Sequence variants of a minibinder against UPF0250 protein BA177_12630

The binding site on UPF0250 protein BA177_12630, from Gammaproteobacteria, posed a mixed chemical problem. Nonpolar side chains on its strands and a helix lay among charged residues and exposed backbone groups, so a binder had to cover greasy surface while accommodating polar atoms that would otherwise face water.

Target sequence: MSDEKPSLLEFPCEFPIKMMGRDSAEFQTTARRIVEQHAGPVSDEAIRTSPSRNGRFISITITIDAESQAQLDAIYIDLSAHDDVLVAL

Starting sequence of the 65-residue helical minibinder: SRLAEIERLIRLIRENIEAFTRREDVDETRKEALRTTLRKMSEEAYRSDEAIIVLEPALKLAKQL

Modelled complex:
């Protein structure tokens, strides 16, 4: 059927999705919503936040149990398309 | 200087992303998302004197690609 490129990841695996944006409730809500749209409900335990040294930016890491490369790619497409998400790596 | 440090970090991030996007085993969708992240970081770096706080962790992740 389609030509599936090899992934360096073996699925399922725990994958930490690291995002950064301005420290706002809108960014934090958006980041969680986008991840949950593709990965299902994420517990509060799976979410780590770290404010910047002077508080204008925040990093959010959401660790999911990634099921496929296609799932991860869909998440990164949506994160990169959103103006509130400055960094998705 | 602060501007020079920002430019150094952006250059290093760009180098890692470009090396990653030359790989044939990486999906084109992921490559485009990474290019978009690079563009967004570059634009923000010129708007904020705190950009280094964002760019340093971004460089760490880019090195893992």
């Amino acid at each position: 059927m389609s030509d599936e490129k090899p992934s360096l990841l073996e699925f399922p695996c725990e994958f930490p999705i690291k995002m950064m944006g301005r420290d706002s409730a809108e960014f934090q809500t958006t980041a969680r919503r986008i991840v949950e749209q593709h990965a299902g409900p994420v517990s509060d335990e799976a979410i780590r936040t770290s404010p910047s040294r002077n508080g204008r930016f925040i990093s959010i890491t959401i660790t999911i149990d990634a099921e496929s490369q296609a799932q991860l790619d869909a998440i990164y497409i949506d994160l990169s398309a959103h103006d509130d998400v400055l960094v998705a790596l | 200087s602060r501007l020079a440090e920002i430019e150094r970090l952006i250059r290093l991030i760009r180098e890692n992303i470009e090396a990653f996007t030359r790989r044939e085993d990486v999906d084109e969708t992921r490559k485009e998302a990474l290019r978009t992240t690079l563009r967004k970081m570059s634009e923000e770096a010129y708007r904020s004197d705190e950009a280094i706080i964002v760019l340093e962790p971004a460089l760490k992740l880019a090195k893992q690609l």

All structures and effects on binding were computed with a model rather than measured. Each candidate carried one change to the binder and was compared with the parent sequence, meaning the best design up to that point.

(1) The change p.Glu50Asp shortened an acidic residue in a binder loop that rested against target Arg56. The candidate came out ahead in the prediction and became the parent sequence. Asp50 kept the contact and added a salt bridge to Arg56, probably because the shorter side chain placed its carboxylate better. Elsewhere, binder Ala58 met target Met20, while binder Met41 left target Val87.

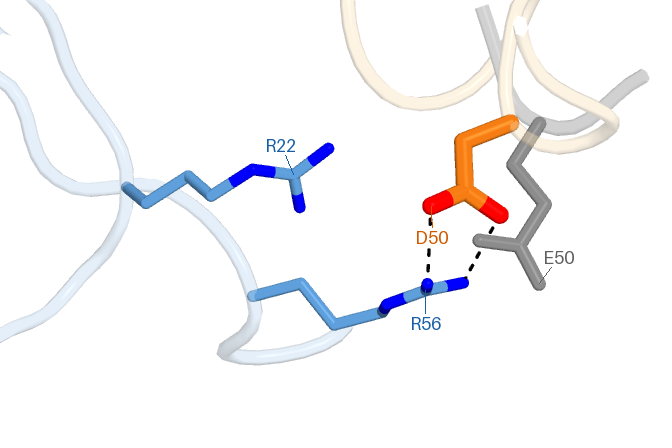
The p.Glu50Asp change near target Arg22 and Arg56, with the old binder laid onto the new pose; close-ups show the old side chain in gray, the new one in orange and target residues in blue. Each close-up shows one of several predicted models, with close polar atoms joined by dashes; the text counts only contacts that most of the models share.

(2) In p.Asp50Ile, a branched hydrocarbon replaced the aspartate paired with target Arg56. This was predicted to be severely damaging. No reliable bound arrangement emerged, although loss of the charge pair was a plausible cause.

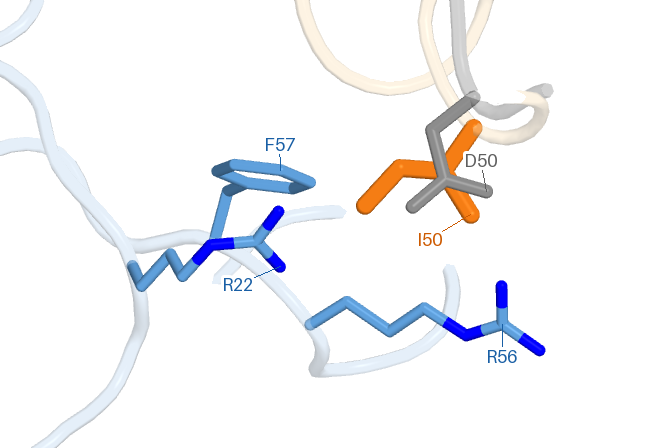
The p.Asp50Ile change with target Arg22, Arg56 and Phe57.

(3) On the binder's second helix, p.Glu44Val replaced a glutamate that formed a salt bridge with target Arg22. The candidate fell far behind in the prediction and could not be placed on the target with confidence. A short, nonpolar valine presumably left the arginine without its partner.

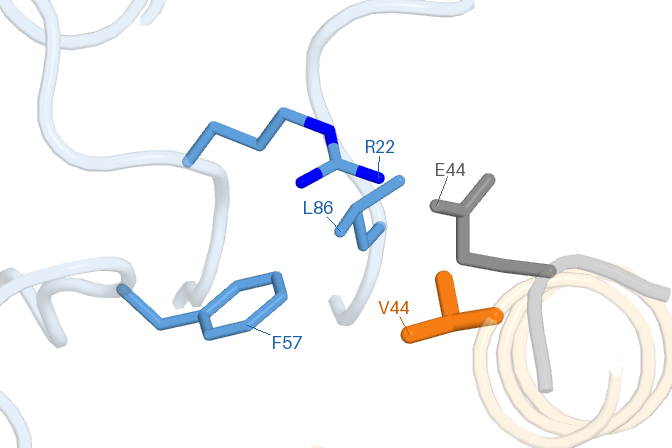
Target Arg22, Phe57 and Leu86 around p.Glu44Val.

(4) The change p.Ala58Leu enlarged a third-helix residue lying against target Met20. Binding was predicted to be much weaker. The modelled complex was too uncertain to interpret, but there may have been too little room for leucine.

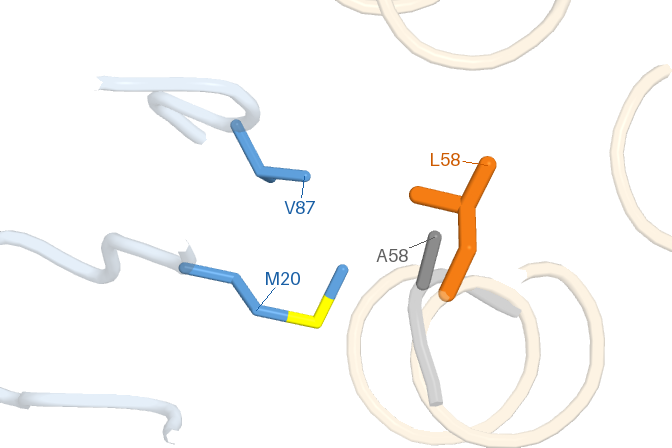
The p.Ala58Leu change with target Met20 and Val87.

(5) Binder Arg30, on the second helix, leaned on target Phe15 and Tyr76 before the change p.Arg30Leu. This candidate came out far behind in the prediction, with no dependable binding geometry. Arginine's long chain and flat, charged tip suit aromatic rings, and leucine probably could not reproduce that fit.

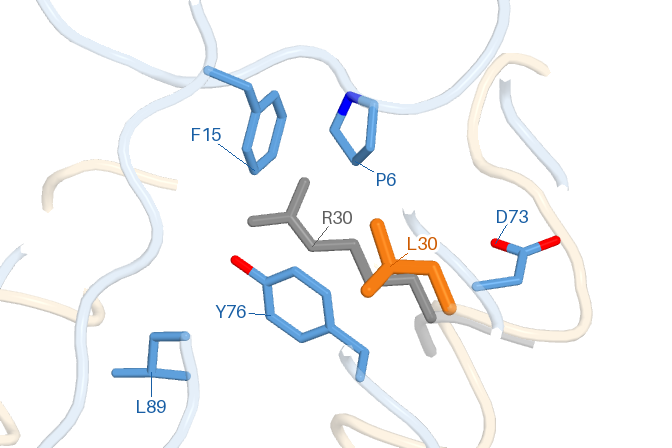
The p.Arg30Leu change among target Pro6, Phe15, Asp73, Tyr76 and Leu89.

(6) Near the end of the third helix, p.Gln64Trp put a large aromatic group in place of a glutamine touching target Lys18. The change was predicted to be highly damaging. The binder's position was left unresolved, so excess bulk beside the lysine remained only a possible explanation.

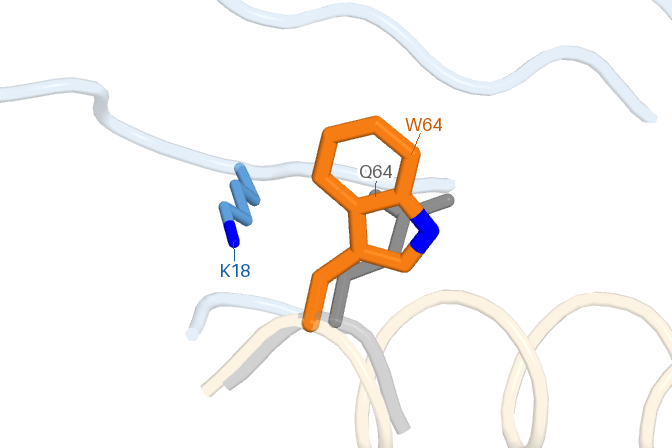
Target Lys18 beside p.Gln64Trp.

(7) The change p.Ile53Glu introduced an acid on the third helix, where isoleucine had contacted target Asn54 and Phe57. Predicted to bind more tightly, the candidate became the parent sequence. Glu53 retained those contacts, reached target Ser52 and Arg56, and hydrogen-bonded to Ser52 and the backbone of Asn54, Gly55 and Arg56. This target loop appeared to cradle the carboxylate, offering bonds that isoleucine could not accept. Binder Gln64 also gained a hydrogen bond to target Lys18, while binder Ala58 lost touch with target Met20.

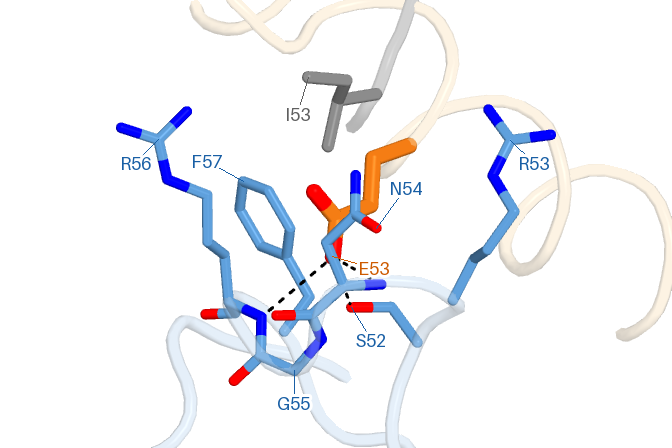
The p.Ile53Glu change with target residues Ser52 through Phe57.

(8) On the second helix, p.Thr29Tyr replaced a threonine seated against target Asp73 and Ile77. The candidate was predicted to bind more weakly. Tyrosine touched the same residues, so the contacts did not explain the loss.

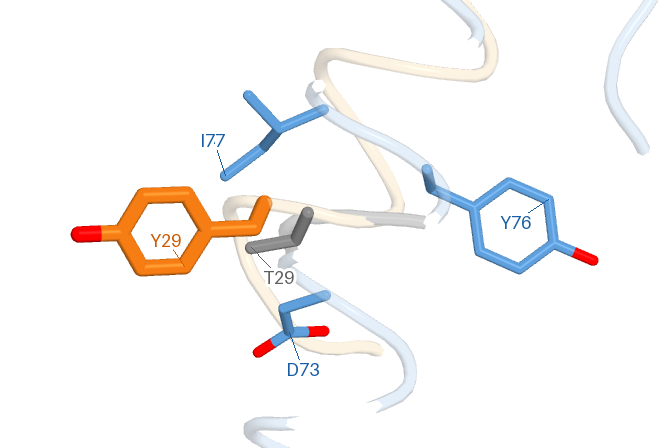
Target Asp73, Tyr76 and Ile77 around p.Thr29Tyr.

(9) The change p.Asp27Gln neutralized a binder loop residue that touched target Gln69 and lay near the like charge of target Asp73. It was predicted to be tolerated, with no clear gain, and was not retained. Gln27 stayed against Gln69 and hydrogen-bonded to the backbone of target Lys5 and Pro6. Removing the repulsion was apparently not enough, even with these new bonds.

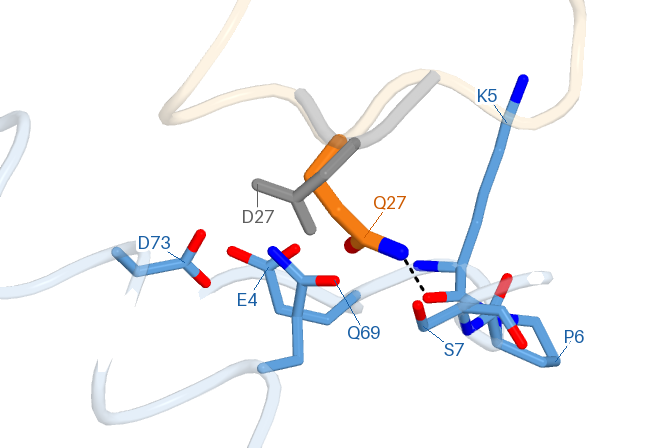
The p.Asp27Gln change with target Glu4 through Ser7, Gln69 and Asp73.

(10) With p.Asp27Ser, a small hydroxyl-bearing residue replaced the same aspartate beside target Gln69 and Asp73. This change was predicted to be advantageous and was carried forward. Ser27 kept the Gln69 contact and hydrogen-bonded to Asp73, while binder Asp50 gained a salt bridge to target Arg22. Given the glutamine result, the benefit probably involved bonding to Asp73 as well as shedding the charge.

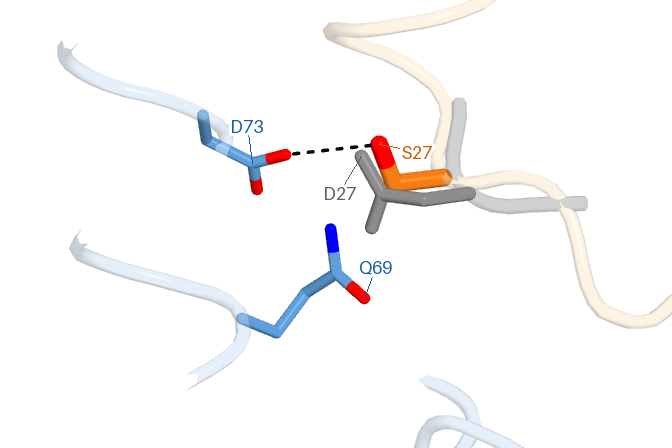
Target Gln69 and Asp73 beside p.Asp27Ser.

(11) In the third helix, p.Pro57Asn replaced a proline resting on target Met20. The candidate came out about level in the prediction, and the parent sequence stood. Asn57 touched target Met20 and Ser52 and hydrogen-bonded to Ser59, and further contacts appeared elsewhere. The cost of taking water away from an amide may have offset these additions.

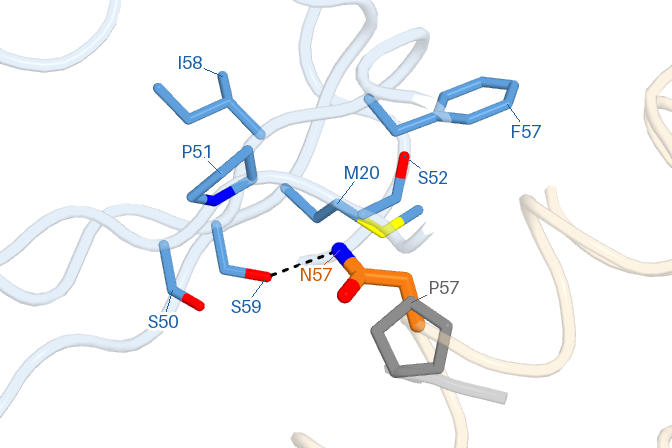
The p.Pro57Asn change with nearby target residues including Met20, Ser52, Phe57 and Ser59.

(12) The change p.Ile17Leu reshaped a first-helix residue that only grazed target Leu89. Predicted binding was essentially unchanged, and isoleucine was kept. Leu17 made fuller contact with Leu89, but the two similar hydrocarbons seemed to serve equally well.

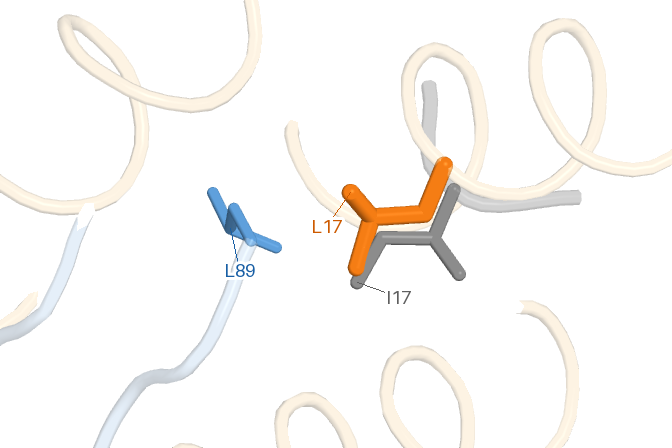
Target Leu89 beside p.Ile17Leu.

(13) The change p.Thr29Tyr was then made in the parent sequence containing Ser27, where threonine still met target Asp73 and Ile77. Here it was predicted to be tolerated, though it was not adopted. Tyr29 held the same contacts, and binder Ser27 parted from target Gln69. The contrast with candidate 8 suggested that tyrosine's effect depended on neighbouring binder residues.

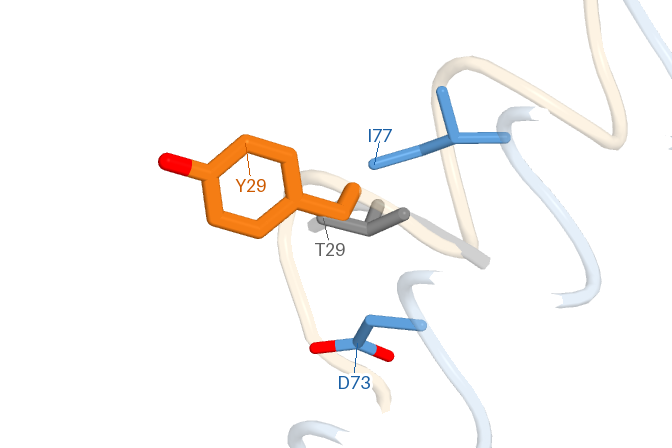
The p.Thr29Tyr change with target Asp73 and Ile77.

(14) On the third helix, p.Glu56Ile replaced the salt-bridge partner of target Arg53. The candidate came out behind in the prediction. Ile56 made no lasting contact with the target. Binder Glu53 also lost its hold on target Gly55 and Arg56, bonding instead to the backbone of Arg53. The salt bridge may therefore have helped to align the binder with this loop.

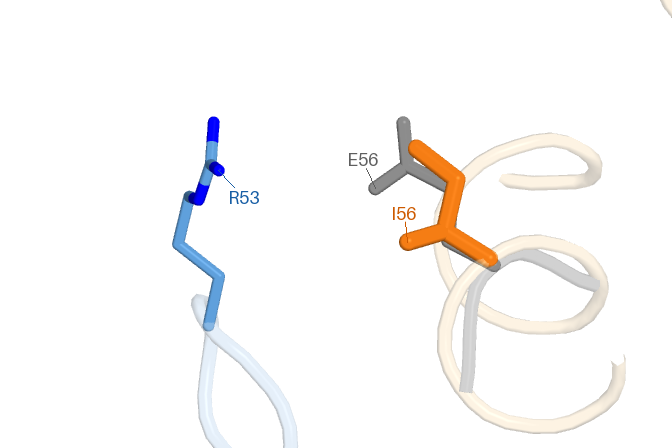
Target Arg53 beside p.Glu56Ile.

(15) The change p.Met41Val shortened a second-helix residue that, in this parent sequence, again lay against target Val87. Tighter binding was predicted, and the change was kept. Val41 only brushed target Leu86 and Val87. Binder Arg30 and Thr37 gained contact with target Phe15 and Leu89, respectively, while binder Glu44 left target Leu86. A smaller side chain may have let the helix settle more comfortably.

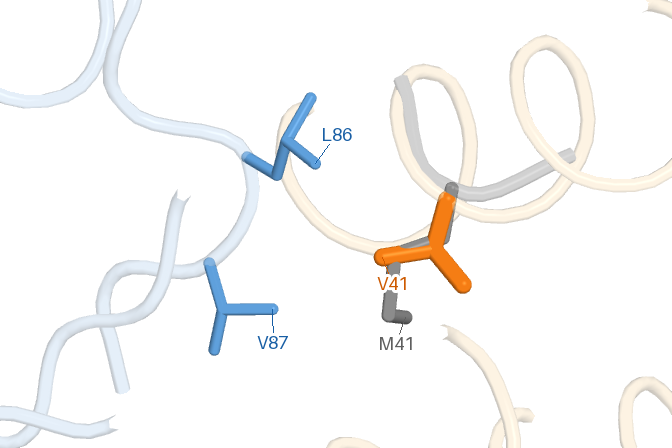
The p.Met41Val change with target Leu86 and Val87.

(16) In p.Val54Leu, a longer hydrocarbon replaced a third-helix valine touching target Met20 and Phe57. The candidate came out ahead in the prediction and became the parent sequence. Leu54 lay against target Phe57 and Leu86, probably filling that nonpolar patch better. Binder Glu44 regained target Leu86 and binder Leu61 reached target Met20, although binder Thr37 lost target Leu89.

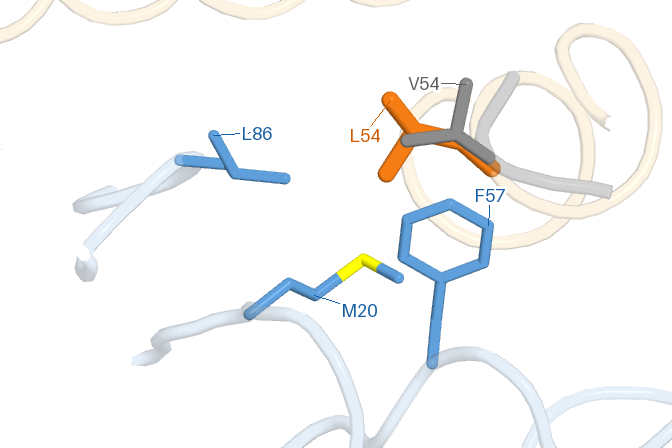
Target Met20, Phe57 and Leu86 around p.Val54Leu.

(17) The change p.Val41Phe placed an aromatic ring where valine had lightly touched target Leu86 and Val87. This candidate was predicted to bind far more weakly. Phe41 did contact Val87, and binder Asp25 and Leu54 reached target Ser7 and Met20, respectively, so the contacts alone gave no explanation. The preference for valine over both methionine and phenylalanine suggested limited space.

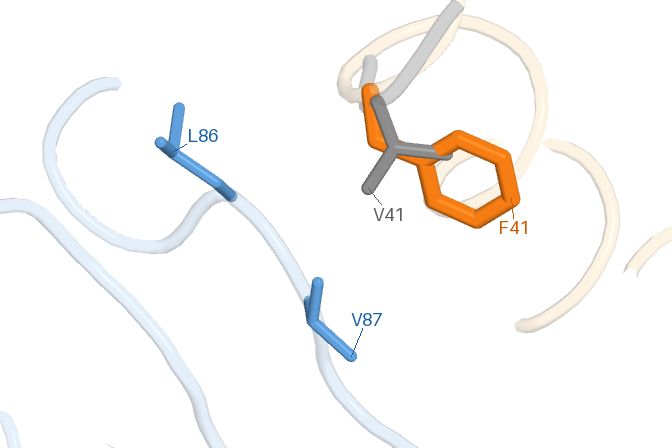
The p.Val41Phe change with target Leu86 and Val87.

The best design overall was candidate 16, carrying p.Asp27Ser/p.Met41Val/p.Glu50Asp/p.Ile53Glu/p.Val54Leu. It came out far ahead of the starting sequence in the prediction, and its interface was modelled with confidence.

Final sequence: SRLAEIERLIRLIRENIEAFTRREDVSETRKEALRTTLRKVSEEAYRSDDAIELLEPALKLAKQL

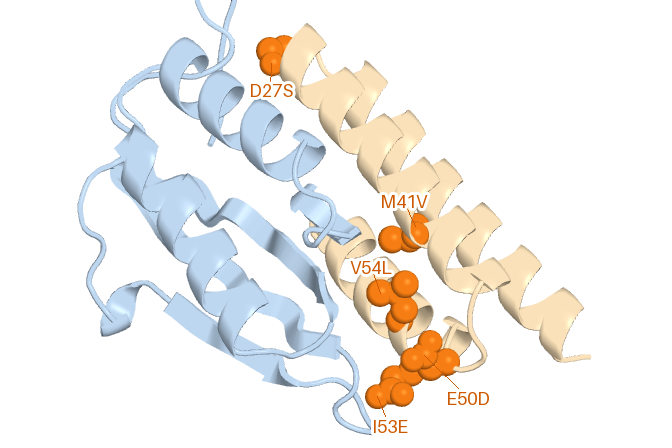
The whole final complex, with the target in pale blue, the binder in pale orange and side chains that differ from the start as orange spheres.

Taken together, the predictions favored acidic binder residues facing the target's basic region: Glu44 and Asp50 by Arg22 and Arg56, Glu56 by Arg53, and Glu53 bonded into the loop from Ser52 to Arg56. Opposite target Asp73, they favored a small, neutral hydrogen-bond donor at binder position 27. Over the nonpolar strands, the preferred size varied by position, with leucine at 54 but compact valine at 41 and alanine at 58. Binder Arg30 was best kept against target Phe15 and Tyr76, and binder Gln64 against target Lys18. Binder Thr37 and Lys40 also bonded to the target backbone, although neither was varied. The predictions disfavored hydrocarbon replacements at binder positions 30, 44, 50 and 56 and added bulk at 41, 58 and 64, and they showed no advantage for leucine at 17, tyrosine at 29 or asparagine at 57.